# Fitting a minibinder to the helical face of a DNA glycosylase

A phenylalanine stands out among the leucines, isoleucines and alanines of this helical site, which is edged with acidic residues. The target is the 3-methyladenine DNA glycosylase/8-oxoguanine DNA glycosylase of Frigoribacterium sp. CG_9.8, possibly just one domain of it. All structures and binding effects here are computed predictions, with nothing measured experimentally.

Target sequence: MMDQEEKHELLNGYDQWKRRVGQAEPDVSPNAYLLTLHTEKMFTALAEAVTSANASVERLESIIVEELNSGDSGSGELTTGLQSIVAELRTIRYP

Starting 92-residue binder: SSFAEASSKLIKRLLSGDISEEGQKLIEKDKDNVIRAARELRSQAKPLNSLYRIRSKLNKLIGIAEKQGDSKADFLISIREQLDSIIEKLSN

The predicted pose of the binder on its target:
Amino acid sequence: MMDQEEKHELLNGYDQWKRRVGQAEPDVSPNAYLLTLHTEKMFTALAEAVTSANASVERLESIIVEELNSGDSGSGELTTGLQSIVAELRTIRYP
Amino acid sequence: SSFAEASSKLIKRLLSGDISEEGQKLIEKDKDNVIRAARELRSQAKPLNSLYRIRSKLNKLIGIAEKQGDSKADFLISIREQLDSIIEKLSN
Repeated sequence: MMDQEEKHELLNGYDQWKRRVGQAEPDVSPNAYLLTLHTEKMFTALAEAVTSANASVERLESIIVEELNSGDSGSGELTTGLQSIVAELRTIRYP
Repeated sequence: SSFAEASSKLIKRLLSGDISEEGQKLIEKDKDNVIRAARELRSQAKPLNSLYRIRSKLNKLIGIAEKQGDSKADFLISIREQLDSIIEKLSN
């Protein structure tokens, strides 16, 4: 999973962290530090992806609701279908 | 967030340098808390099955609009493109 450039970046962060806290030889090995930070980085990326997807769902709902509210009294089948899609999008937003 | 708090506690514990048996137990507890918080965060992700159901409904509406010559077909196709982008984000 972790490539060489990613390893180098994380090891550099370990060295910088040691300098900031004044500990030359902490009990945490460099590998344990890297595993912890890599795990946190992966979960941070997951949280950002979930947040971005939720924002996109909200934006999609808003676009469809604005189309429905525009006063377009076209096909009732299309209007009913869009209303059903909005309802399902709302279920996803508020589970 | 719960994940941010759990991660901070684990990092602080690791930086403390406590190698005692009790300190090691606390490290494992803090690791478990990070894993639990990550699982909770992942469970809040939008379910792909619901998005695929919406996509199926949208495809039917696109077909209806195209058969009727309704200009809403272009709007519906644009919505499908945006939905596909959301699905792509969640499929990684």

Every replacement is made in the three-helix binder. Each round is compared with the working design, the best so far, which changes only when replacements are carried forward.

## Salt bridges and the hydrophobic middle

Round 1 combines Arg42→Tyr, Lys57→Asn and Lys72→Ile, and is predicted to be severely damaging. Arg42 has no lasting partner, but Lys57 on helix 2 pairs with target Glu88, and Lys72 on helix 3 with target Glu67 and Asp72. The variant cannot be placed reliably, so lost charge pairing is only a plausible cause.

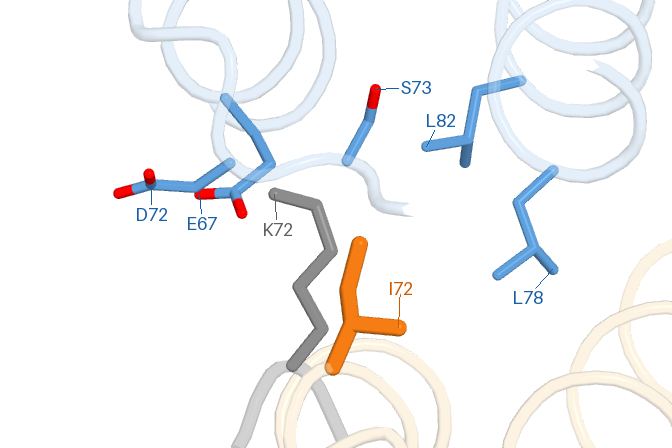
Lys72→Ile near target Glu67 and Asp72, with the old side chain gray, the new one orange and target residues blue. Each close-up shows one of several predicted models, with close polar atoms joined by dashes; the text follows the consensus of the predictions, so the two can differ.

In round 2, Lys72→Gln, Leu76→Phe and Ile86→Glu are strongly disfavored by the calculation. No dependable complex emerges. The set removes the Lys72 charge, enlarges a residue grazing target Leu78 and Leu82, and puts an acid where Ile86 meets target Ala53, Ser56 and Val57. Any of these could contribute.

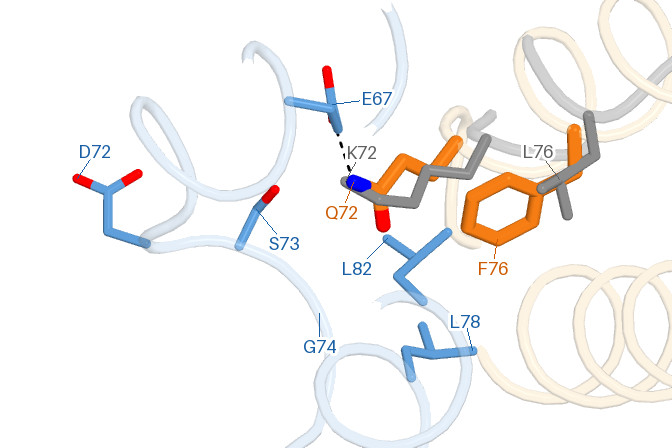
Lys72→Gln and Leu76→Phe near target Glu67, Asp72, Leu78 and Leu82.

Round 3, Ser7→Lys with Leu61→Phe, is computed to be unfavorable. Lys7 on helix 1 gains a salt bridge to target Glu40. On helix 2, Phe61 keeps target Leu78 and Gly81 but loses Leu82, suggesting that a flat ring fits less well than leucine.

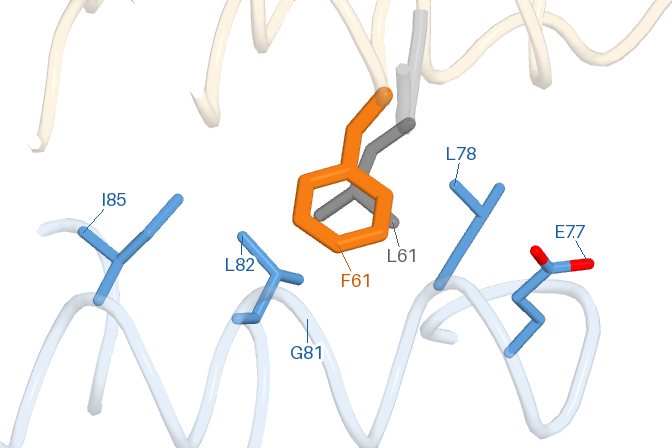
Leu61→Phe beside target Leu78, Gly81 and Leu82.

Ser7→Gly and Leu61→Val, in round 4, are predicted to be very damaging. The binder's placement becomes uncertain. Valine may be too short for the patch around target Gly81, while glycine removes the side chain facing target Glu40 and may loosen helix 1.

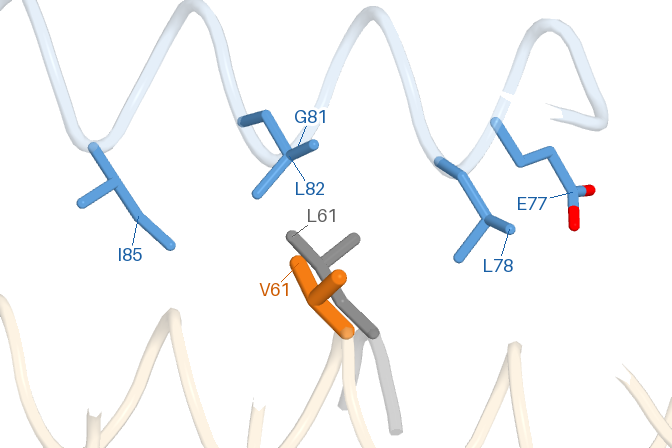
Leu61→Val beside target Leu78, Gly81 and Leu82.

Round 5 brings Arg53→Tyr, Leu61→Lys and Ile86→Asn, which the calculation heavily disfavors. There is no trustworthy arrangement to inspect. Possible costs are losing the arginine's bridge to target Glu88 and turning two hydrophobic interface positions polar.

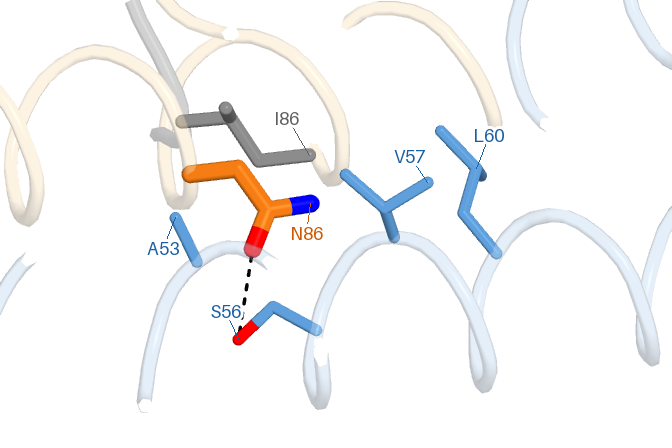
Ile86→Asn beside target Ala53, Ser56 and Val57.

## Around target Ile92 and Ala53

In round 6, Asn33→Lys and Pro47→Ile are predicted to be advantageous, and both are carried forward. Neither old helix 2 residue has a steady partner, whereas Lys33 pairs with target Glu40 and Ile47 rests against target Ile92. Added charge pairing, hydrophobic cover and removal of a helical proline could each help. The binder also shifts, gaining contacts with target Met42, Thr36 and Leu46 while giving up others with Trp17 and Ala47.

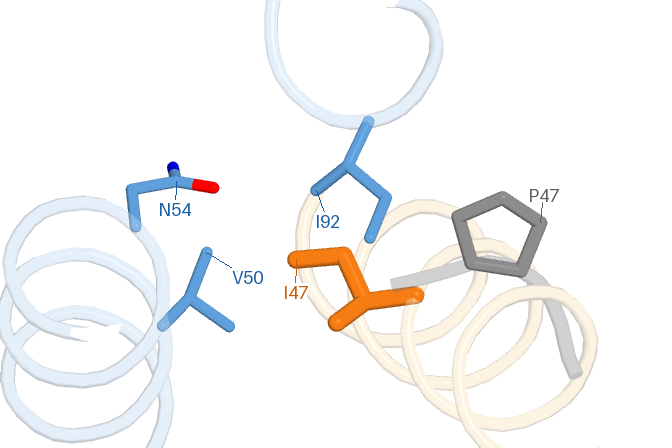
Pro47→Ile near target Val50, Asn54 and Ile92, with the old binder overlaid on the new pose.

Round 7 pairs Gln82→Leu with Leu90→Val and is computed to be highly unfavorable. Position 82 keeps target Leu60. Leu90, near the end of helix 3, covers target Ala49, Val50 and Ala53, but valine only brushes Ala53, so lost reach is the likelier explanation.

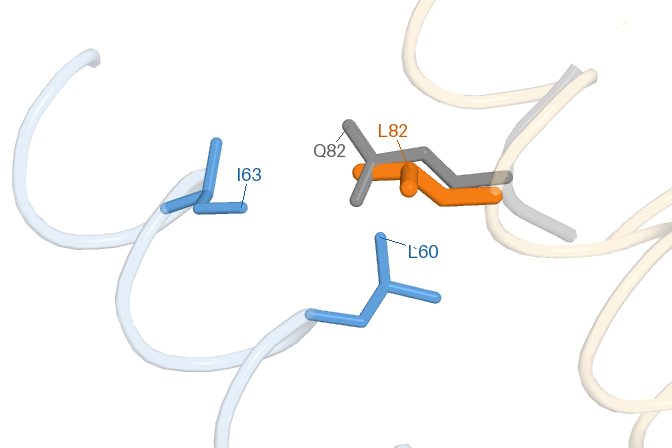
Gln82→Leu beside target Leu60 and Ile63.

Phe3→Tyr, Arg53→Lys and Leu90→Ile make up round 8, which the calculation disfavors. Tyr3 adds target Met2 and His38, and Lys53 preserves the bridge to target Glu88. Ile90, however, loses target Ala49 and Val50, again hinting that a β-branched residue cannot match leucine's reach.

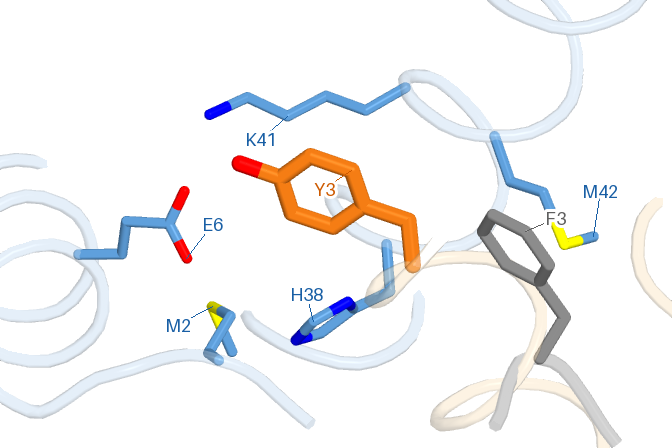
Phe3→Tyr near target Met2, His38 and Met42, with the old binder overlaid on the new pose.

## The rim and the binder's loop

In round 9, Arg13→Asn and Lys60→Gly are predicted to be tolerated, without benefit. Position 13 lets go of target Leu35, apparently a dispensable contact, and position 60 has no regular partner before or after.

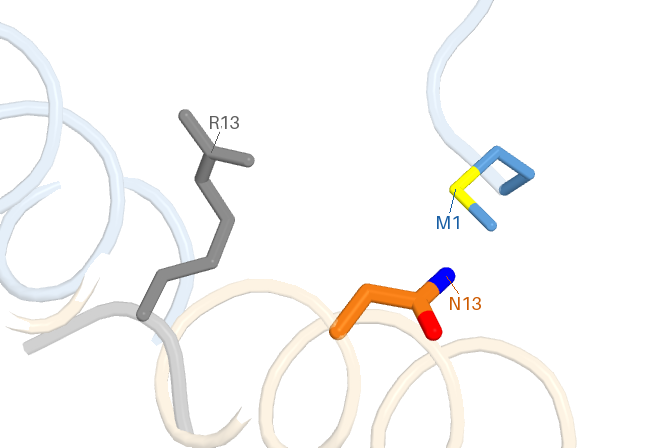
Arg13→Asn with target Met1, the old binder overlaid on the new pose.

Round 10, Asp70→Trp with Leu76→Met, is computed to be unfavorable. The loop tryptophan lies against target Ser73, Gly74 and Leu78, a region aspartate only skims, and Met76 adds target Leu78 to Leu82. These gains do not explain the result, though a hydrogen bond from binder Asp30 to target Thr36 also disappears.

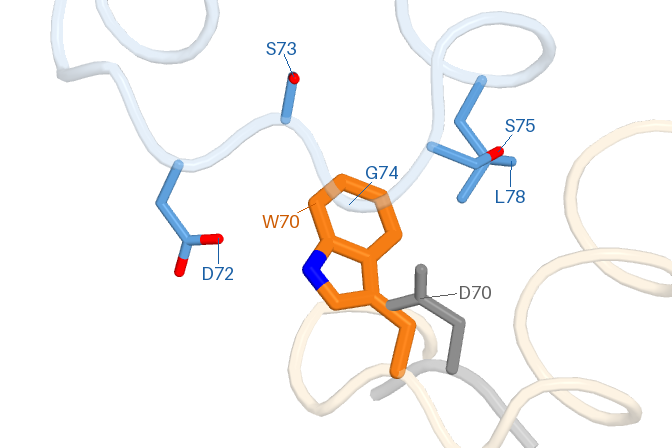
Asp70→Trp beside target Ser73, Gly74 and Leu78.

Glu22→Asp and Leu83→Val, in round 11, are favored by the calculation and join the working design. Position 22 still just grazes target Asp27, and Val83 draws back from target Leu60. Elsewhere, binder Ser50 gains a hydrogen bond to target Glu88, so the benefit may be indirect. The Asp30 bond is lost here too, arguing that it is not essential.

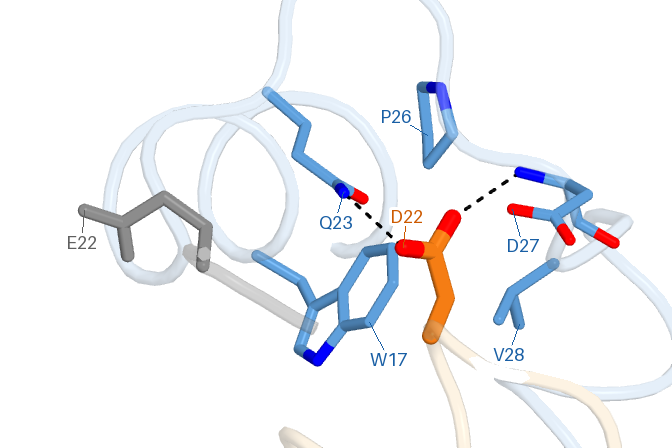
Glu22→Asp near target Asp27, with the old binder overlaid on the new pose.

## Helix 2 across target Leu46 and Phe43

Round 12 introduces Ala6→Val, Ser43→Asn and Gln44→Lys, and is computed to be neutral. Faint contacts from positions 6 and 43 to target Met42 and Val50 vanish, while Lys44 leans on target Leu46 as glutamine does.

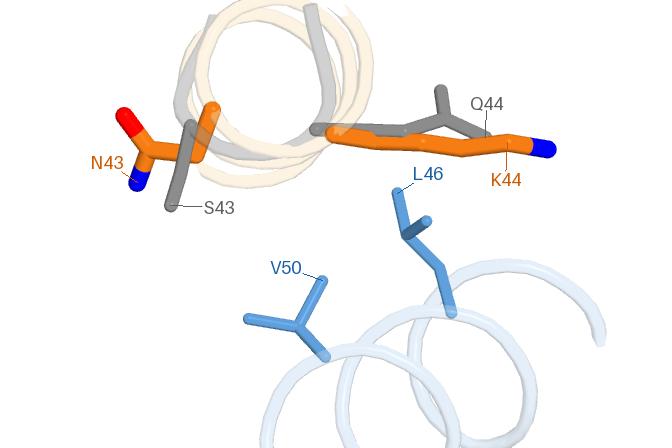
Gln44→Lys and Ser43→Asn near target Leu46 and Val50.

In round 13, Glu40→Thr and Gln82→Met are predicted to be tolerated. Thr40 adds target Val50 and Met82 adds target Ile63, but binder Leu51 leaves target Ile92, perhaps offsetting those gains.

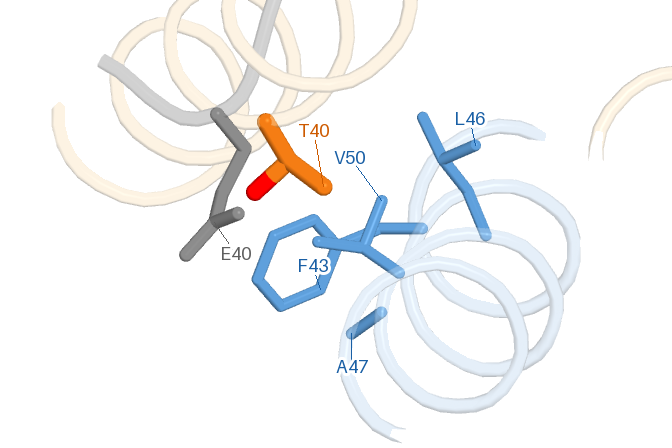
Glu40→Thr beside target Leu46, Ala47 and Val50.

Round 14 combines Glu40→Asp, Gln44→Lys and Lys46→Asn; it is computed to be favorable and becomes the working design. Asp40 retains target Leu46 and Ala47, Lys44 retains Leu46, and position 46 of the binder remains unengaged. Binder Ile47 now also reaches target Ala53. A subtle reseating may be responsible, but no single replacement can be credited.

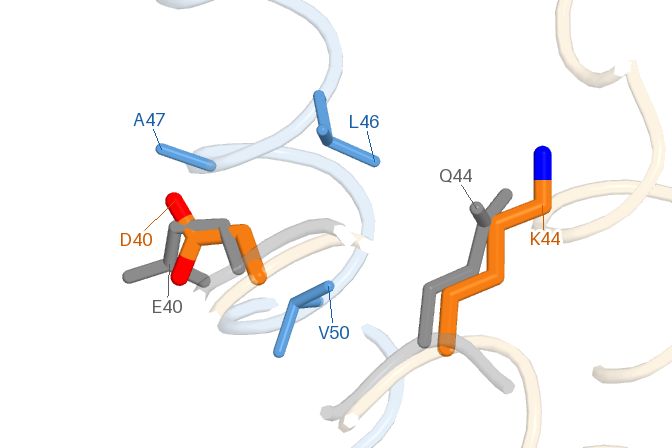
Glu40→Asp and Gln44→Lys beside target Leu46, Ala47 and Val50.

Val34→His with Ile47→Met, round 15, is neither favored nor disfavored by the calculation. His34 meets target Phe43 more fully and Met47 adds target Asn54. Meanwhile helix 1 loses contacts with target Thr39, Phe43 and Ala45, possibly an even trade.

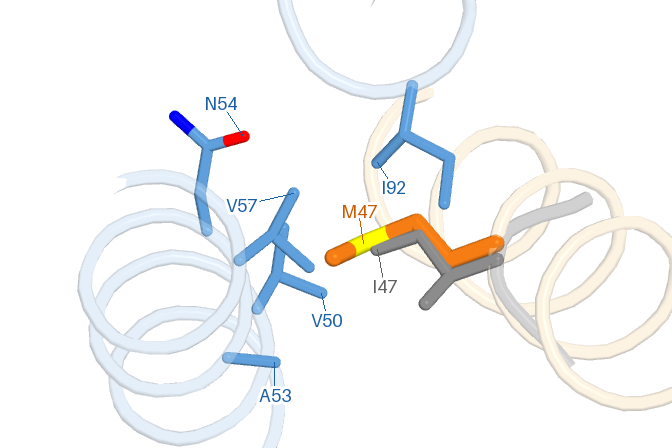
Ile47→Met near target Ala53, Asn54 and Ile92.

## Helix 3 and its neighbors

In round 16, Phe3→Gln and Leu76→Gln are predicted to be tolerated. Gln3 only skims target Met42, and Gln76 only skims target Leu82 and nearby residues, so neither hydrophobic side chain seems essential. Binder Lys72 also loses its bridge to target Glu67 without evident net cost.

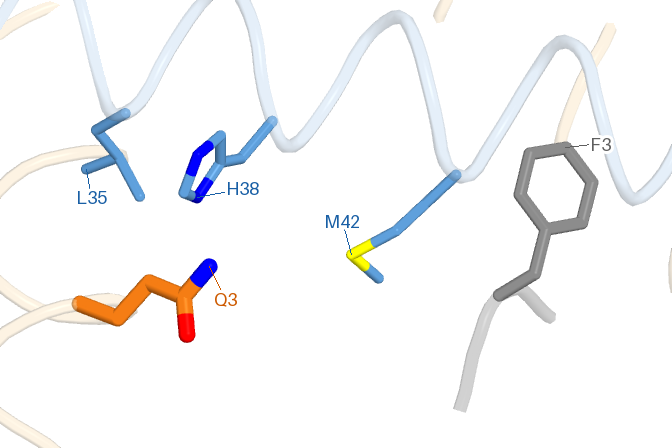
Phe3→Gln near target His38 and Met42, with the old binder overlaid on the new pose.

Round 17, Val34→Met with Leu76→Asn, is computed to make little difference. Met34 settles against target Phe43 while Asn76 nearly loses target Leu82, further suggesting that position 76 accepts polar residues.

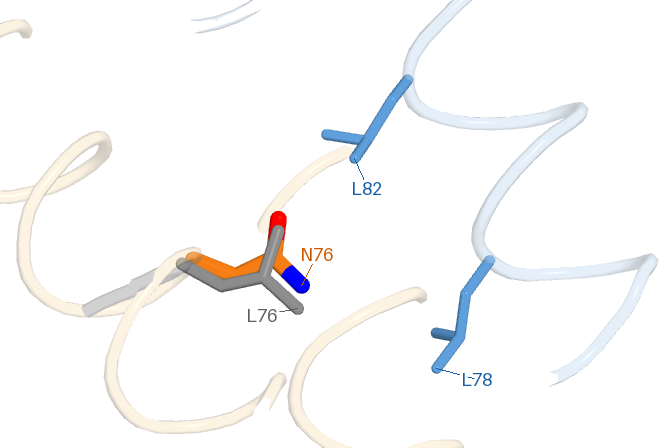
Leu76→Asn beside target Leu78 and Leu82.

Asp40→Glu, Ile47→Asn and Gln68→Asn, in round 18, are strongly disfavored by the calculation. Binder Glu40 loses target Ala47, Asn47 keeps target Ile92 but loses Ala53, and Asn68 gives up light contacts around target Glu77. Earlier working designs carry glutamate at 40, which makes the polar residue at 47 the leading suspect, though it is not isolated.

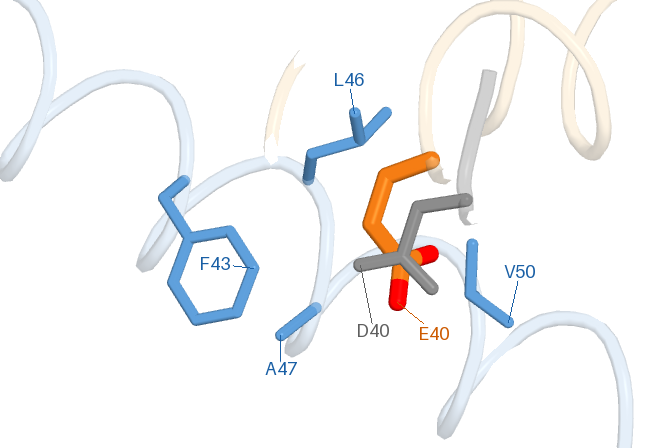
Asp40→Glu near target Leu46 and Ala47.

Round 19 makes Gln82→Leu, Ile86→Glu and Leu90→Arg, and is predicted to be severely damaging. The binder shifts, with Leu82 still on target Leu60. Glu86 hydrogen-bonds to target Ser56 but leaves Ala53, which Arg90 scarcely reaches. Charged groups probably suit this largely nonpolar patch poorly.

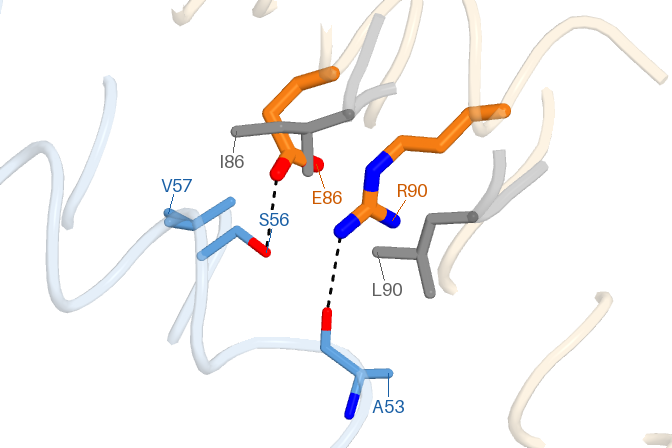
Ile86→Glu and Leu90→Arg near target Ala53 and Ser56, with the old binder overlaid on the new pose.

## The whole interface

The best design comes from round 14 and is predicted to be far better than the start, with a confidently modelled interface. It carries Glu22→Asp, Asn33→Lys, Glu40→Asp, Gln44→Lys, Lys46→Asn, Pro47→Ile and Leu83→Val, although the Lys33 salt bridge is no longer among its contacts.

Final sequence: SSFAEASSKLIKRLLSGDISEDGQKLIEKDKDKVIRAARDLRSKANILNSLYRIRSKLNKLIGIAEKQGDSKADFLISIREQVDSIIEKLSN

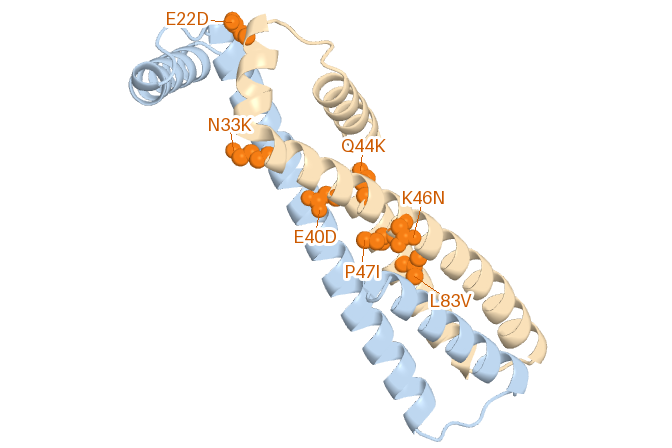
The final complex, with the target pale blue, the binder pale orange and side chains that differ from the start as orange spheres.

The predictions favor aliphatic binder side chains with the right reach: isoleucine or methionine at 47 against target Ala53 and Ile92, leucine at 61 over target Leu78 and Gly81, isoleucine at 86 beside target Ala53, and leucine at 90 across target Ala49, Val50 and Ala53. Binder Ile54, Leu58, Phe75 and Ile79 extend this surface but are untested. At the acidic edge, the favored designs keep Arg53 and Lys57 near target Glu88 and Ser84, and Lys72 near target Glu67 and Asp72.

Binder positions 3, 34 and 76 appear more forgiving, and extra contacts alone do not ensure a predicted gain. Since every round changes several residues, the cautions are inferences: avoid neutralizing Lys57 or Lys72, putting polar residues at 47, 61, 86 or 90, or trading the leucines at 61 and 90 for β-branched residues or, at 61, an aromatic ring.